Designing a nanobody against an Amanita muscaria DRBM protein

The surface this nanobody covers runs from the end of one helix and its adjoining loop, across a pair of strands, to the target's last helix. It mixes aliphatic and aromatic side chains with polar groups and exposed backbone. The target is a DRBM domain-containing protein from Amanita muscaria, possibly just one domain of it.

Target: MSGPNSPSQELHNYVGRLRLGDLKWEDVDKRIENNRHLWTSIVEINGTTYGKGQGPTKTEARDNAAQQALKALDTL

Starting nanobody: QVQLQESGGGLVQPGGSLRLSCAASGDISRFDVMGWYRQSPGKQRELVATIANNGNTLHVYSVKGRFTISRENAKNAWYLQMNSLKPEDTGVYYCHAFSSSSGHSWGQGTQVTVSS

All structures and binding changes here come from computation, and none has been observed experimentally. Residues are numbered sequentially along each chain, without an antibody numbering scheme. Every mutation is in the binder, and each variant is compared with the parent, the best design so far.

1. What does V33->I do in CDR1? Prediction: the modelled interface improves. Both side chains rest against target Y50, on a strand, and isoleucine's extra carbon may cover that ring more fully. Elsewhere, binder H104 gains contact with target A72, while binder L47 loses target Y14. I33 is carried forward.

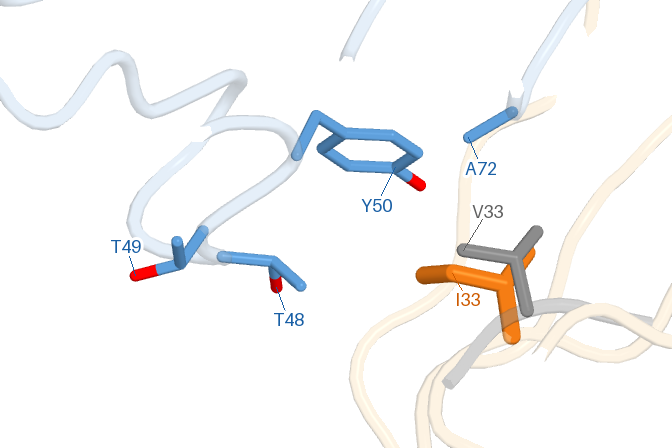
V33->I beside target T48, T49, Y50 and A72, with the old side chain gray, the new one orange and target residues blue. These views use one predicted model apiece and draw its polar contacts as dashes; the text follows the consensus of the predictions, so the two can differ.

2. How does A52->G fare in CDR2? Prediction: binding is essentially unchanged. Removing the methyl group gives up most of the contact with target T48, while binder N56 gains a hydrogen bond to the backbone of target G47. The two may offset each other. The parent keeps A52.

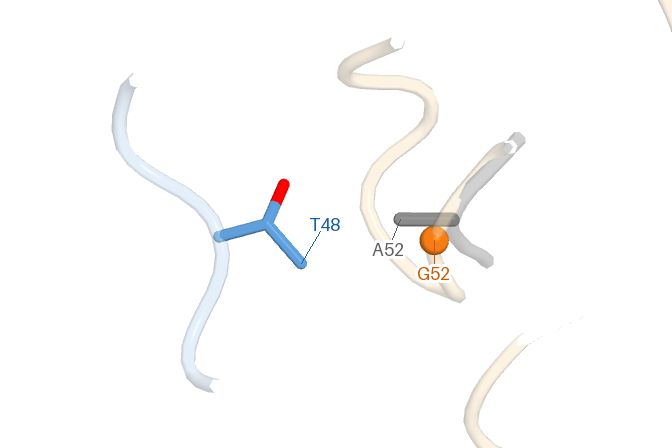
A52->G beside target T48.

3. What about S100->F in CDR3? Prediction: this variant is expected to be a stronger binder. Serine only grazes target Q68, whereas phenylalanine lies against T49, Y50 and Q68. Its broad ring spans the target's strand and last helix, probably burying surface that serine leaves open. F100 joins the parent.

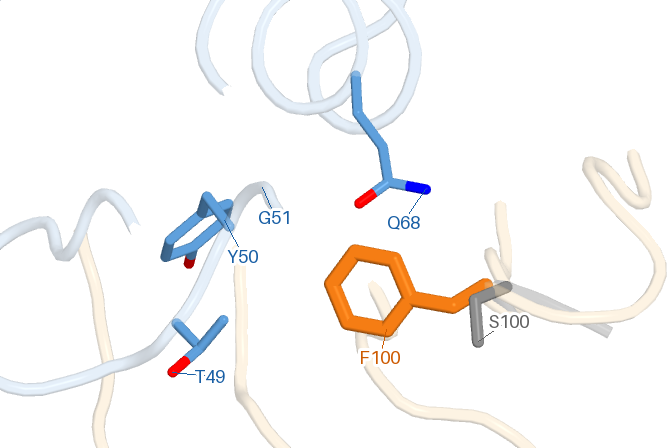
S100->F with target T49, Y50, G51 and Q68.

4. What happens when I33->V is paired with F100->L? Prediction: binding is sharply reduced. Valine still meets target Y50, but leucine keeps only Q68 of the ring's three partners. Valine has already proved inferior by the score in variant 1, so both mutations may contribute. Neither is kept.

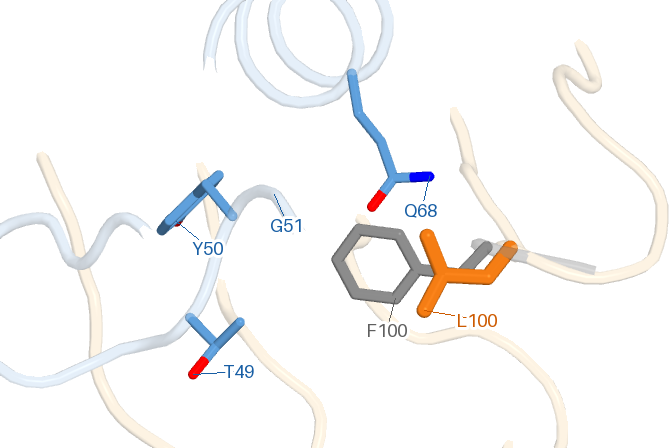
F100->L with target T49, Y50, G51 and Q68.

5. And F100->I alone? Prediction: the modelled interface deteriorates. Isoleucine loses target T49 and Y50 and hardly reaches Q68. Hydrophobicity by itself seems insufficient here, since a short, branched chain lacks the reach and flat face of a ring. F100 stays.

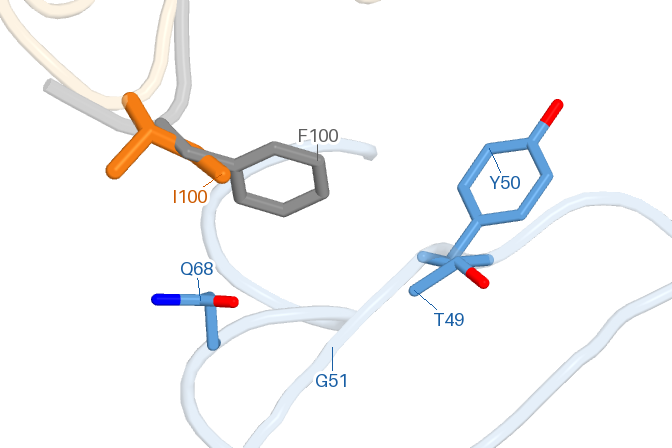
F100->I with target T49, Y50, G51 and Q68.

6. How does L58->Y play out in CDR2? Prediction: the variant is far inferior by the score, and its placement on the target is uncertain. Leucine nestles among target L20, I45, N46 and Y50. Tyrosine may be too bulky for that space, but without a reliable structure this is a guess. L58 remains.

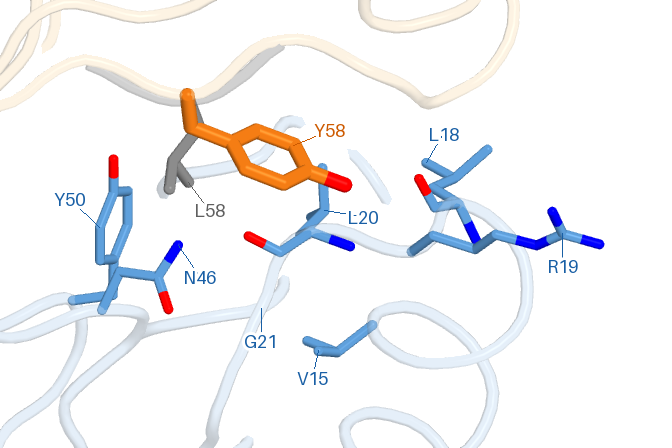
L58->Y laid onto the parent's pose, near target L18, R19, L20, N46 and Y50.

7. What comes of I33->Q together with F98->H in CDR3? Prediction: binding stays about level. Glutamine maintains the contact with target Y50 and adds a hydrogen bond to the T49 backbone. Histidine, like phenylalanine, sits against target A72. Both sites may tolerate polarity, though a gain at one could hide a loss at the other. The parent stands.

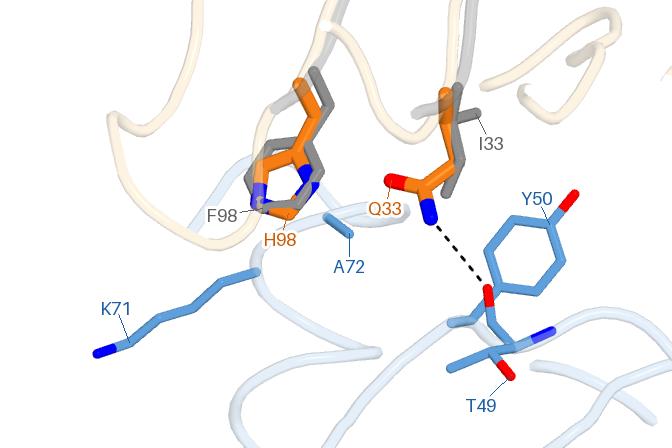
I33->Q and F98->H with target T49, Y50, K71 and A72.

8. What is the effect of F100->K? Prediction: it is expected to make a much weaker binder. Lysine abandons target T49 and Y50 and just brushes Q68. Binder Y37, A52 and K64 also lose their respective contacts with target L73, T48 and R19. A flexible, charged chain seems a poor substitute for the ring, and it is dropped.

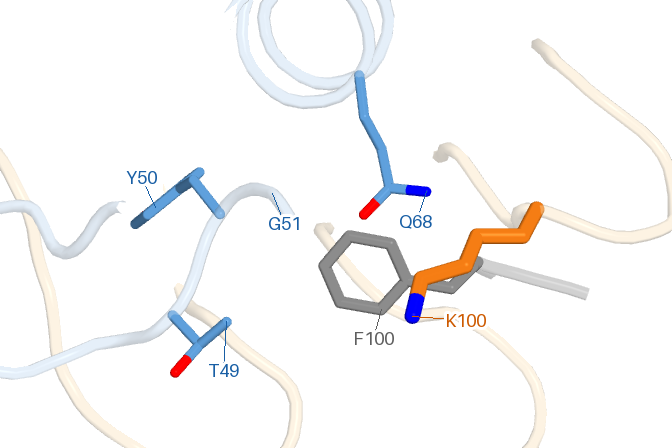
F100->K with target T49, Y50, G51 and Q68.

9. How about L58->N? Prediction: there is no appreciable change in binding. Asparagine still touches target L20, loses I45, and now meets N46 and Y50 through hydrogen bonds. Binder L47 also picks up target L18. A polar side chain near leucine's size can apparently make up for lost hydrophobic contact. The parent retains L58.

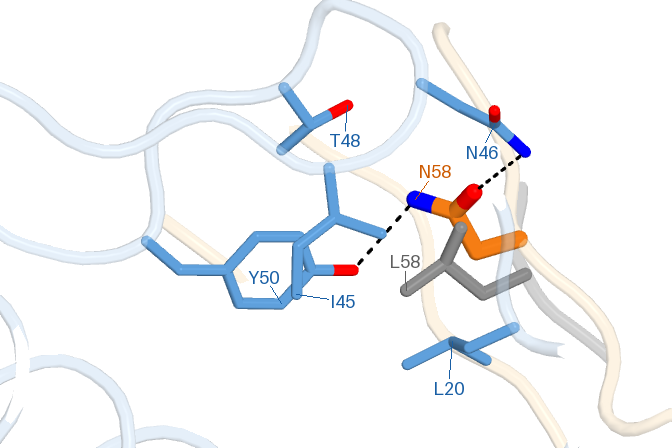
L58->N among target L20, I45, N46, T48 and Y50.

10. What follows from F98->Y? Prediction: binding is improved. In the parent, phenylalanine contacts only target A72, while tyrosine covers both K71 and A72 on the last helix. Binder H104 meanwhile loses its A72 contact. The added hydroxyl has no evident hydrogen-bond partner on the target, so slightly broader coverage is a tentative explanation. Y98 is adopted.

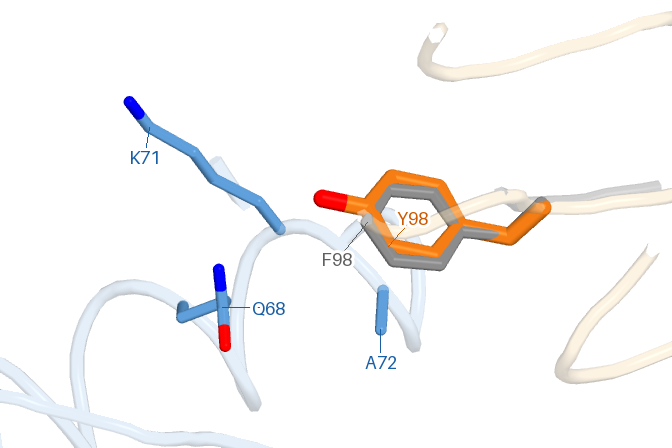
F98->Y with target Q68, K71 and A72.

11. What if I33->V comes with N56->Q in CDR2? Prediction: the pair impairs binding. Valine stays on target Y50, and glutamine preserves the hydrogen bonds to target N46 and T48 while adding further contact with both. Binder N54 also bonds to T48, though binder A52 loses it. These mostly richer contacts do not explain the decline. Valine is a suspect, given variant 1, but neither mutation is tested alone here, and neither is kept.

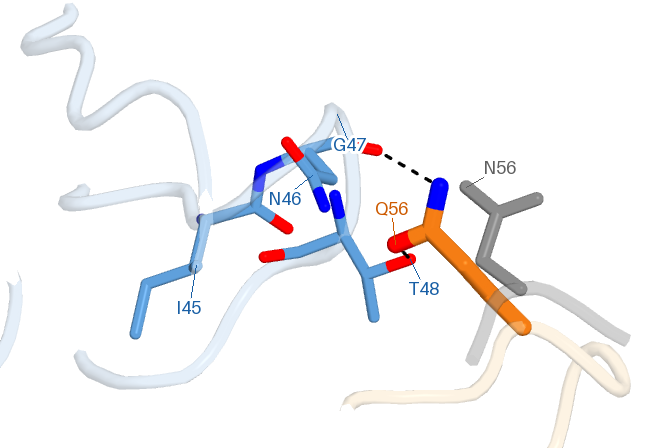
N56->Q with target I45, N46, G47 and T48.

12. Where does Y98->T lead? Prediction: the modelled interface deteriorates markedly. Threonine holds on to target A72 but loses K71. Binder A52 also parts from target T48 and binder N56 from the N46 backbone, although binder L47 gains target L18. Threonine has a hydroxyl too, which suggests that this position depends on the ring's size and shape. Y98 stays.

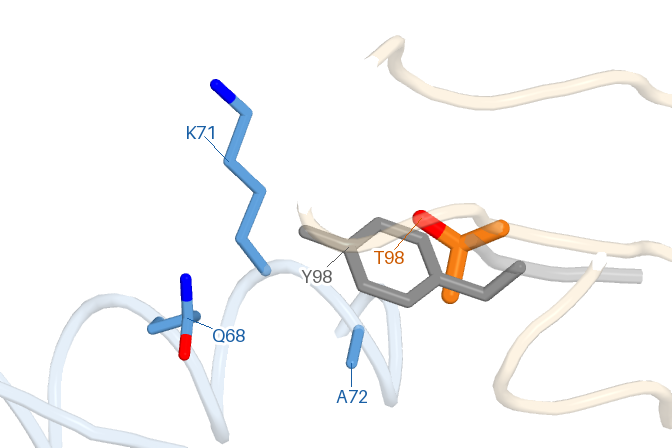
Y98->T with target Q68, K71 and A72.

13. How do L58->I and F100->L behave together? Prediction: binding drops steeply. Isoleucine retains target L20, I45 and Y50 but loses N46, and leucine at 100 gives up Y50, leaving only Q68. Binder H104 regains target A72. The result fits the other replacements of F100, but the cost of I58 cannot be separated out. Both are discarded.

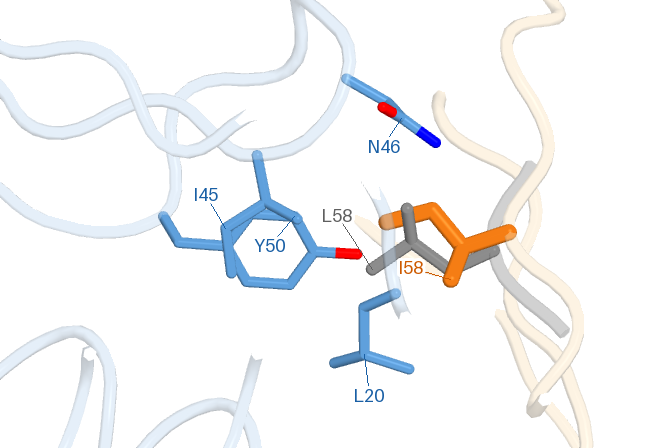
L58->I among target L20, I45, N46 and Y50.

14. What about T50->P in CDR2 combined with Y98->F? Prediction: the variant is inferior by the score. Binder T50 makes a hydrogen bond to target Y50, which proline cannot supply and now scarcely contacts. Phenylalanine keeps both target K71 and A72, so reaching K71 cannot be the whole of tyrosine's advantage in variant 10. Binder N56 also loses its bond to the target N46 backbone. Either mutation could contribute, and the parent is unchanged.

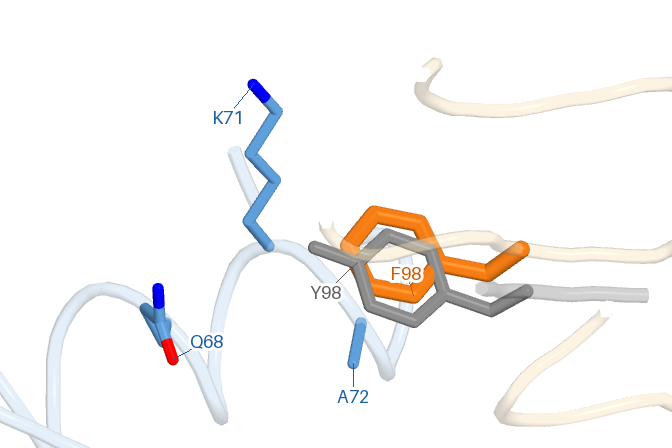
Y98->F with target Q68, K71 and A72.

15. What does F100->D bring? Prediction: a weaker binder is expected. Aspartate forms a hydrogen bond to target Q68 but leaves Y50. Binder A52 and N56 also lose their contacts with target T48 and the N46 backbone, respectively. One polar link apparently cannot repay the loss of aromatic packing, so F100 remains.

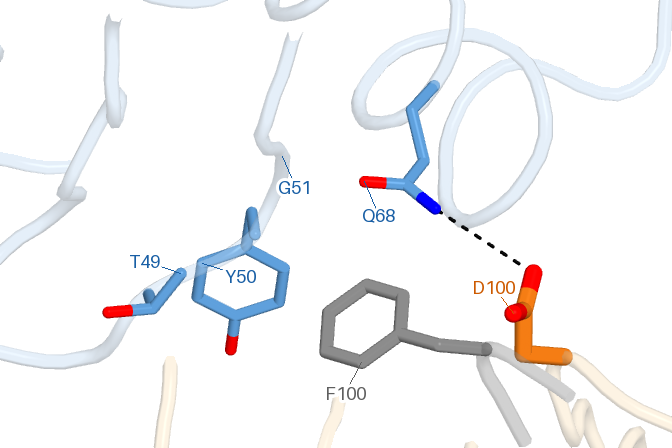
F100->D with target T49, Y50, G51 and Q68.

16. How does A52->G fare alongside H59->I, both in CDR2? Prediction: the combination improves binding. Glycine largely releases target T48, and isoleucine, like histidine, only skims target L18, R19 and L20. The neighbors change more: binder N54 gains hydrogen bonds to target T48 and the G47 backbone, and the binder T57 backbone bonds to target N46, while binder N56 loses its bond to T48. The loop may be settling differently. A52->G alone is neutral in an earlier parent, but H59->I is never isolated, so the credit stays with the pair. Both are kept.

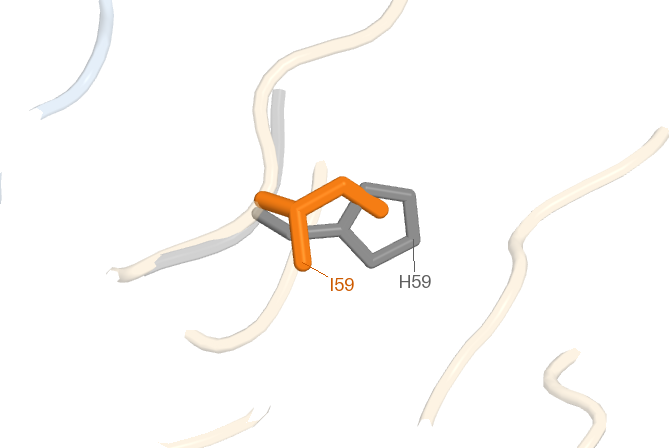
H59->I, with no target residue close enough to be drawn.

Variant 16 is the best design overall, carrying V33->I, A52->G, H59->I, F98->Y and S100->F. Its interface is modelled with confidence, and it is predicted to bind far better than the starting nanobody.

Final nanobody: QVQLQESGGGLVQPGGSLRLSCAASGDISRFDIMGWYRQSPGKQRELVATIGNNGNTLIVYSVKGRFTISRENAKNAWYLQMNSLKPEDTGVYYCHAYSFSSGHSWGQGTQVTVSS

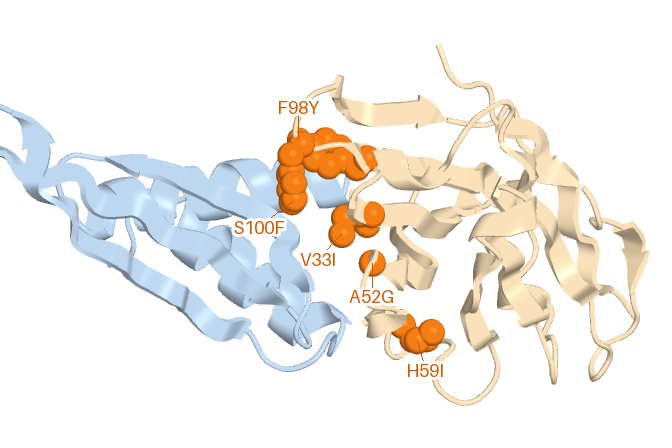
The final complex, with the target pale blue, the binder pale orange and side chains that differ from the start as orange spheres.

What does this target want from a binder? The predictions favor generous cover around target Y50, which binder I33, T50, L58 and F100 all contact. Position 100 prefers phenylalanine, whose ring reaches target T49, Y50, K52 and Q68 in the final model. Position 98 also favors a ring, with tyrosine the best tried, against target A72. At 33, isoleucine beats valine, while 58 suits a medium-sized side chain, either leucine or asparagine.

Polar contacts surround this center. Binder N54, N56 and T57 hydrogen-bond along target N46 to T48 in the design carrying G52 and I59. The framework takes part too, though its contacts are untested by mutation: binder Y61 bonds to target L18 and R19, binder Y37 to the L73 backbone, and binder R45 forms a salt bridge with target D74.

The predictions argue against aliphatic or charged replacements at 100, threonine at 98 and, with less structural certainty, tyrosine at 58. They also caution against judging a mutation by added hydrogen bonds alone, since several variants gain them without any improvement in predicted binding.